Target: uracil-DNA glycosylase from Alphaproteobacteria.

Target sequence: MLHISPRARLLIAGQAPGTKVHETGIPFNDASGDRLRTWLGMDRSLFYDTEKVAIVPMGLCYPGVLPKGGDRPPRPECAPLWRKRILEHLPNIRLTLLVGSYAQNYVLGKGGVFDRVMRFEEFLPTYFPLPHPSWRTGAWERRTPAFGATVLPALRHEVARALQD

Starting binder: NPYEGLSPEEYIDAVSDLDDNMELVLILAQQMINNLESKGVSKEDIKKAKIIFKKAKKTGSKEELDKLFELYMEIIESN

The two are predicted to dock like this:
Amino acid sequence: MLHISPRARLLIAGQAPGTKVHETGIPFNDASGDRLRTWLGMDRSLFYDTEKVAIVPMGLCYPGVLPKGGDRPPRPECAPLWRKRILEHLPNIRLTLLVGSYAQNYVLGKGGVFDRVMRFEEFLPTYFPLPHPSWRTGAWERRTPAFGATVLPALRHEVARALQD
Amino acid sequence: NPYEGLSPEEYIDAVSDLDDNMELVLILAQQMINNLESKGVSKEDIKKAKIIFKKAKKTGSKEELDKLFELYMEIIESN
């Protein structure tokens, strides 16, 4: 389990960790995490630097694990607890990455993941919506060249701004 | 079945948000094919999608599922 520092300036809000990540205690220590770090232009050293980056899963109530180790969406009753913990422990966050539909819907209300991602400017400077970095997003990414050409450079710019001293 | 009756845009969103449970991924993929059938997409396109899905189901191949997801998006964009 990663420690959370009140000095962190970037928050990565995502789906509850899977069984393998749950067993290791290291979020995004998998292929999806590799893709996310590639999108961010960020190595593991910075990504896991708790003085700068907080990684907080949406389901802090630890929703049940699916048979065969799959992840489950966070239960609705966990969302208020998640928000309270964020407000109490992370007063210096300048940018929140909303990775996947669960984080986005909790914070922004019901809506389409990819539509929000392509309209990312509407949520700045506080939020940056992202699709989940799973292998399943690959087809969409290949068919949406503007994601790599426009969204990712903007993401890297906003992350750099959030982390600037 | 949480994937019945979704719009094409909702099916595409669901692809990104599934966990890595292959059983659930295959259920979603079947529903996407059913969606193509309900929209009156050409028989040739439906047949092509079904061939890819059958191979993915038989082999458990992520690569075949990736082909199916990309084909679905291509068909939806063309219609």

Every structure and outcome here is a computed prediction, with nothing measured in a lab.

## Mutant 1

S16K/D20Y/M73L gives a large predicted loss. In the starting binder, S16 rests against target F114, D20 forms a salt bridge with target R136, and M73 lies across target A139, W140 and R143. The mutant cannot be placed reliably. Removing an acid and adding a lysine may both be unfavorable near arginines.

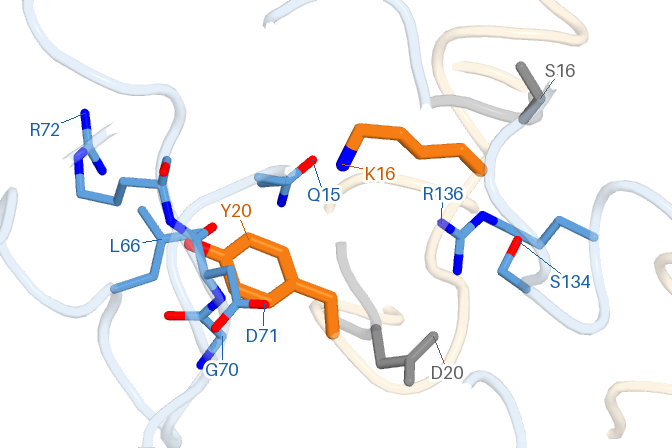
S16K/D20Y overlaid on the parent pose near target S134 and R136, with old side chains gray, new ones orange and target residues blue. Throughout, dashed lines are the polar contacts of just the one model drawn; the text follows the consensus of the predictions, so the two can differ.

## Mutant 2

S16A/L24M/E70R also brings a large predicted loss. Binder A16 still touches target F114 and adds contacts with target S134 and T137, while position 24 makes no lasting contact. Binder E70, however, trades its salt bridge with target R142 for a positive charge beside that arginine. Repulsion is the likeliest cause, though the edit is not tested alone.

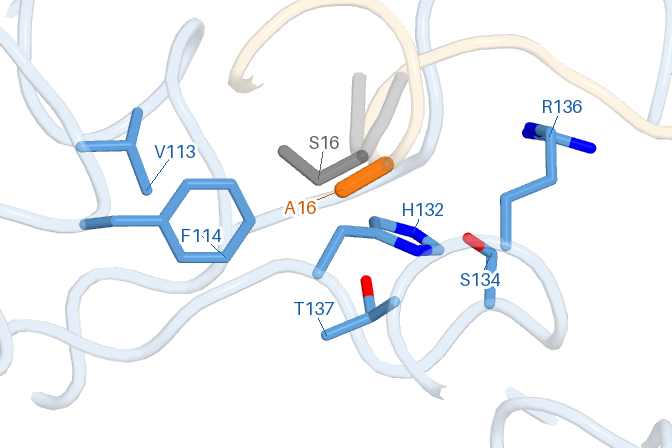
S16A beside target F114, S134 and T137.

## Mutant 3

With L18Q/D20F/E70M, the predicted loss is large. The original binder loop holds target R136 through L18 and D20, and binder E70 pairs with target R142. No dependable pose emerges, plausibly because two hydrophobic replacements leave these arginines without their acidic partners.

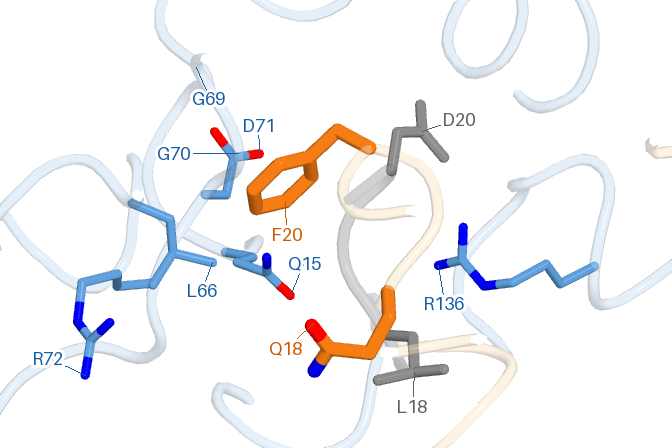
L18Q/D20F overlaid on the parent pose near target Q15, R72 and R136.

## Mutant 4

V25I/Q30K yields a predicted gain. Binder I25 sits against target R136 as valine did, and position 30 has no persistent target contact before or after. The extra carbon of isoleucine may improve the fit, but the contacts do not explain the gain. Both edits enter the parent sequence.

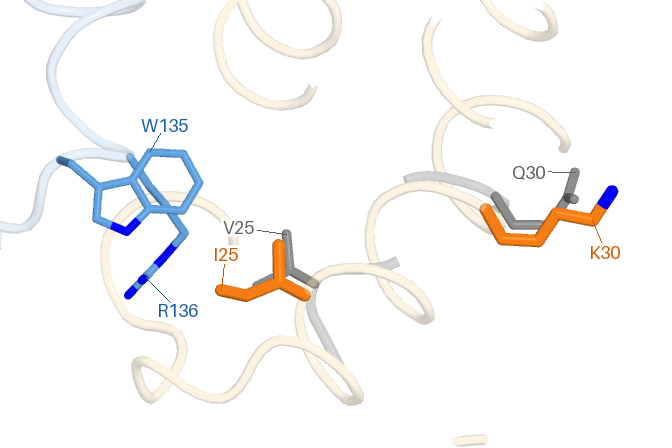
V25I/Q30K with target W135 and R136.

## Mutant 5

I12L/D17E/E63K produces a further predicted gain. Binder L12 keeps the contact with target F114, and position 63 stays out of the interface. Binder E17 retains a hydrogen bond to the backbone of target S101, gives up the one to its side chain, and reaches target Y102 and H132.

Elsewhere, binder D13 and S16 lose contacts with target F114 but gain hydrogen bonds to target S101 and R136, respectively, and binder E70 adds a salt bridge to target R143. The longer acid or these wider adjustments could be responsible. All three edits carry forward.

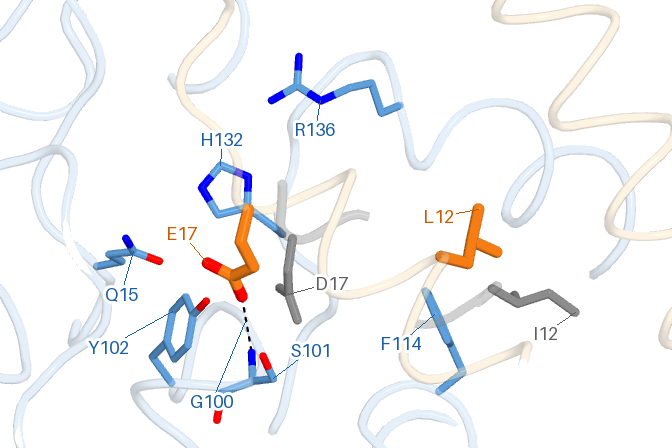
I12L/D17E among target S101, Y102, F114 and H132.

## Mutant 6

A large predicted loss follows D66E/F69Y/E74I. In the parent sequence, D66 and E74 form salt bridges with target R142 and R143, respectively, while F69 lies against target W135 and R136. The mutant's placement is uncertain. A lengthened acid, an added hydroxyl at a packed surface or the missing charge could each disturb helix 4's fit.

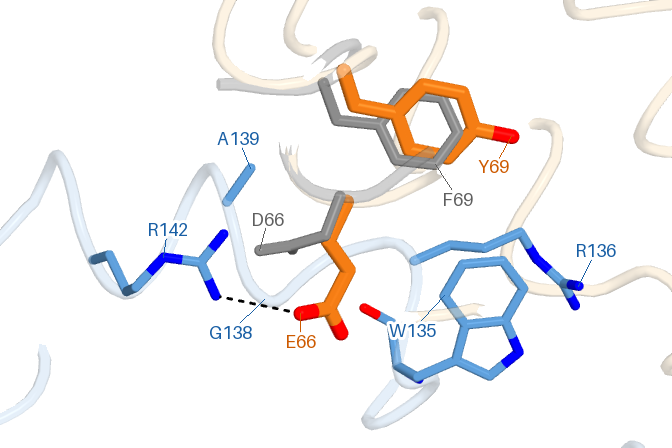
D66E/F69Y near target W135, R136 and R142.

## Mutant 7

M22R/D66N/E74I results in a large predicted loss. Binder M22 only grazes target W135, whereas D66 and E74 pair with target arginines. There is no trustworthy new pose, but removing two acids and adding an arginine probably makes a poor match for this positive patch.

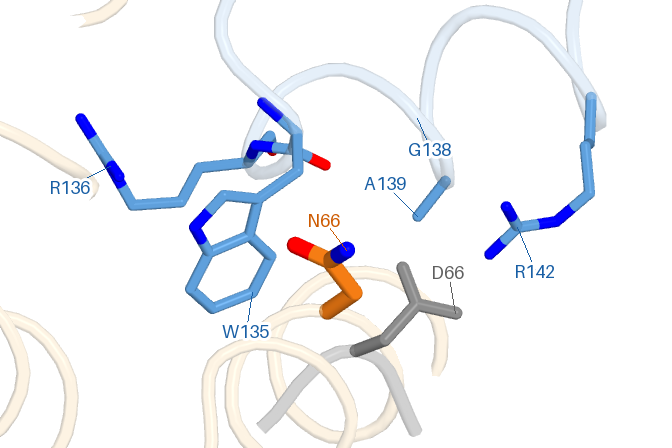
D66N overlaid on the parent pose near target W135 and R142.

## Mutant 8

D13E/E17D/M73I leaves the prediction essentially unchanged. The longer binder E13 hydrogen-bonds to the backbone of target V113 and F114. The shorter D17 bonds to target Q15 and S101 but no longer touches target G100, Y102 or H132. Binder I73 keeps methionine's contacts with target W140 and R143 and adds target A139. The edits may offset one another or each matter little, and none is kept.

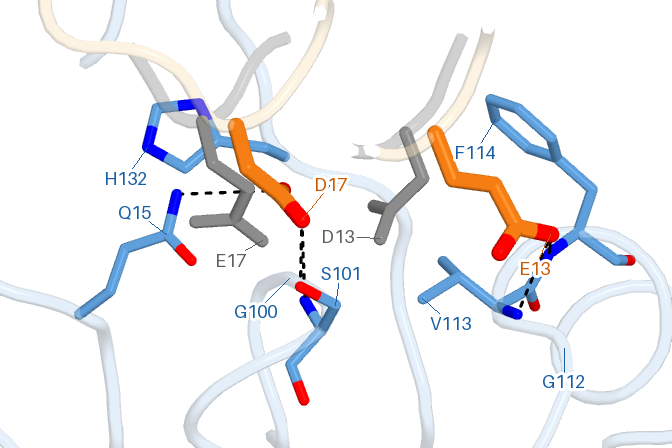
D13E/E17D with target Q15, S101, V113 and F114.

## Mutant 9

For E9M/D13E/E77Q, the result is a predicted gain. Binder M9 settles against target F114, which E9 only brushed, and a nonpolar chain should suit that aromatic ring. Binder E13 exchanges aspartate's bond to target S101 for one to the target V113 backbone, lying along G112 to F114. Binder Q77 replaces a salt bridge with hydrogen bonds to the side chain and backbone of target R143. The contributions cannot be separated, and all three edits join the parent sequence.

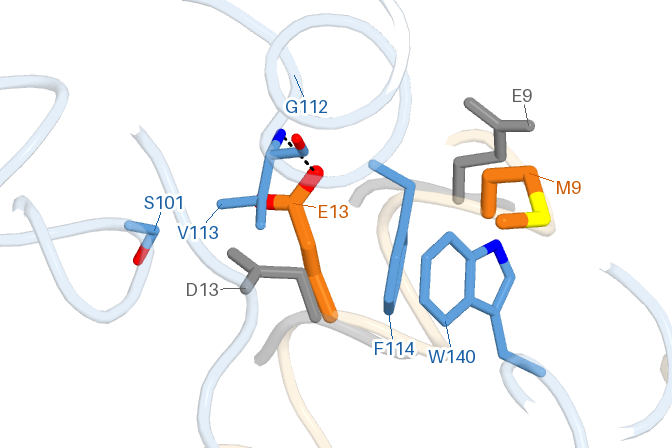
E9M/D13E beside target G112, V113 and F114.

## Mutant 10

E17L/D66W/Q77E leads to a large predicted loss. No reliable pose is found. Leucine cannot supply the side-chain hydrogen bonds that binder E17 makes to target S101, nor can tryptophan replace D66's salt bridge with target R142. These seem likelier causes than E77, which earlier parent sequences tolerate.

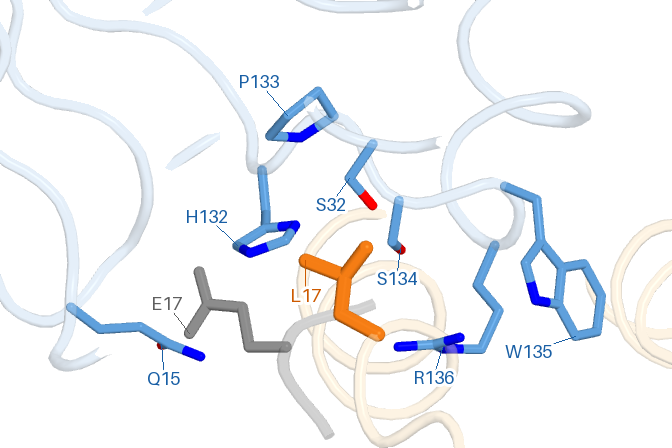
E17L overlaid on the parent pose near target Q15 and H132.

## Mutant 11

The predicted loss from E13M/S16Y/L65F is large. In the parent sequence, E13 bonds to the target V113 backbone, S16 sits close to target S134 and R136, and L65 touches target W135. The new arrangement is unresolved, so the missing hydrogen bond acceptor and crowding by two aromatic rings remain possible explanations.

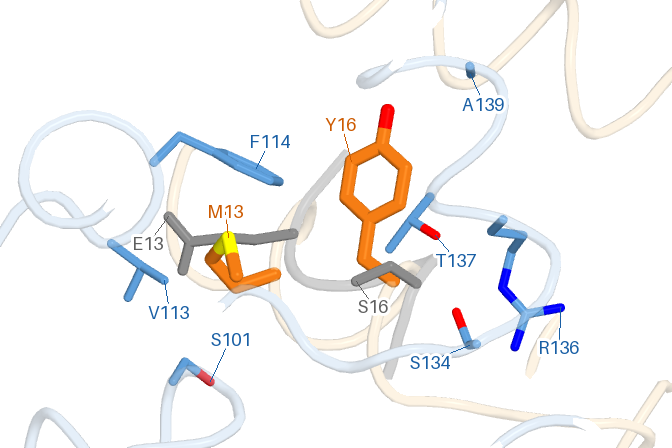
E13M/S16Y near target V113, F114, S134 and R136.

## Mutant 12

E13R/L18R/L65I shows a large predicted loss. Again the binder has no convincing placement. Arginine cannot accept the hydrogen bond that binder E13 takes from target V113, and R18 adds positive charge to the loop that holds target R136. Binder I65 may also fit target W135 differently from leucine.

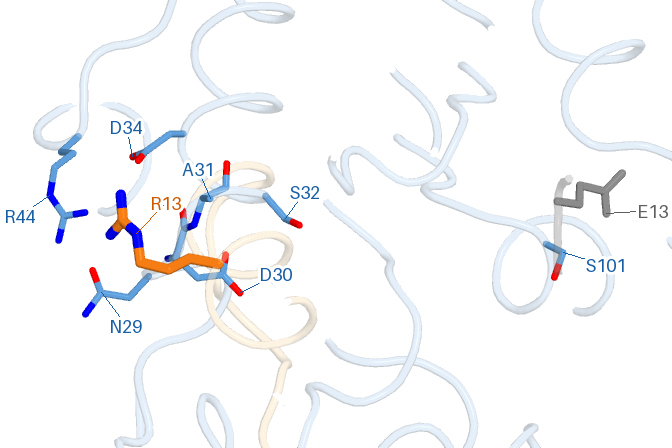
E13R overlaid on the parent pose near target D30, S32 and S101.

## Mutant 13

V15W/E17I comes out as a large predicted loss. Binder W15 keeps its backbone bond to target R136 and adds further contact there. Binder I17 touches only target Y102, losing glutamate's bonds to target Q15 and S101, while binder F69 shifts from target W135 and R136 to A139. Either the lost polar anchor or displacement by the bulky tryptophan could be at fault.

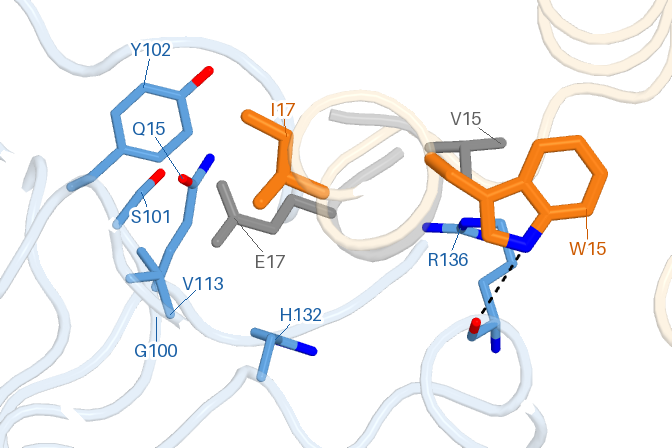
V15W/E17I with target S101, Y102 and R136.

## Mutant 14

With E17H/D19H/K62F comes a large predicted loss. Binder H17 bonds to target Q15 but not S101, H19 gains a backbone bond to target R136, and F62 touches target W135 as lysine did. Binder M9 and L12 both leave target F114, although E10 now meets it. This suggests that helix 1 sits differently, perhaps for want of its acid at 17.

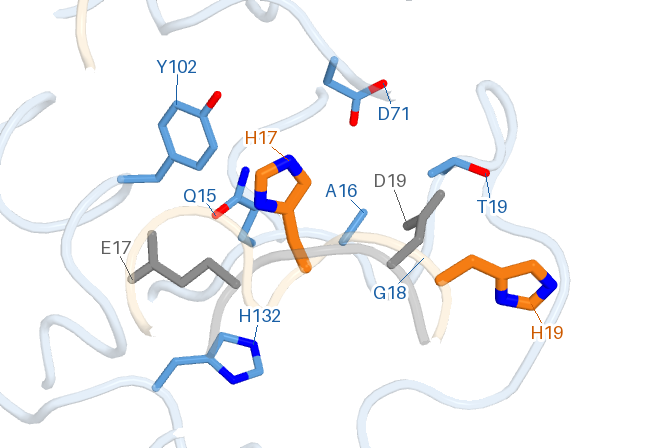
E17H/D19H near target Q15, G18 and Y102, with the parent binder overlaid on the new pose.

## Mutant 15

E17L/L18Y/K62W gives a large predicted loss. Binder L17 retains only the contact with target H132, and Y18 loses leucine's backbone bond to target R136. Binder W62 still meets target W135, but L65 no longer does. Lost hydrogen bonds at 17 are again a plausible cause, possibly compounded by the larger rings.

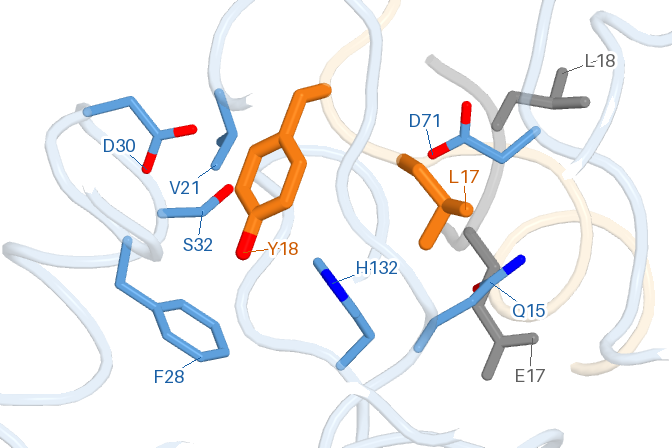
E17L/L18Y near target Q15, D71 and H132.

## The resulting design

Mutant 9 is the best design overall, with a large predicted gain over the start. It carries E9M/I12L/D13E/D17E/V25I/Q30K/E63K/E77Q.

Final binder: NPYEGLSPMEYLEAVSELDDNMELILILAKQMINNLESKGVSKEDIKKAKIIFKKAKKTGSKKELDKLFELYMEIIQSN

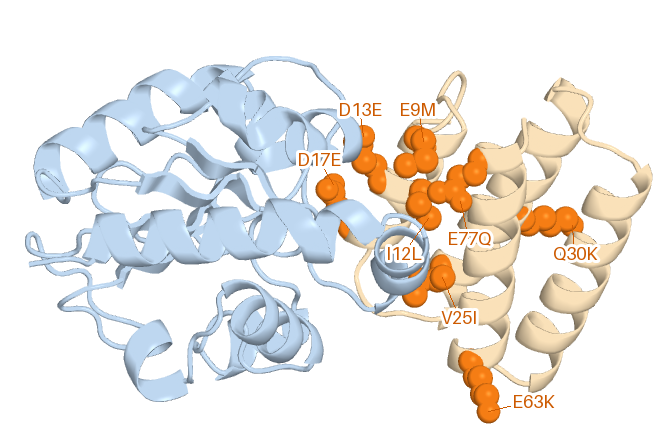
The final complex, with the target pale blue, the binder pale orange and side chains that differ from the start as orange spheres.

## What this target wants

The predictions favor acids facing the target's arginines: binder D20 for R136, D66 and E70 for R142, and E70 and E74 beside R143. Neutral glutamine serves at binder position 77. Nonpolar packing accompanies these charges, with binder I25, L65 and F69 around target W135 and R136, and binder M73 against target A139, W140 and R143.

On helix 1, they favor hydrophobic M9 and L12 against target F114, glutamate at 13 for the target V113 backbone, and an acid at 17 for target S101. The backbones of binder V15, S16 and L18 also hold target R136.

The changes to avoid are removing the acids at binder positions 13, 17, 20, 66, 70 or 74, and placing aromatic rings at 15, 16 or 18. Every mutant that does so shows a large predicted loss, although each carries several edits, so these preferences for single positions remain inferences.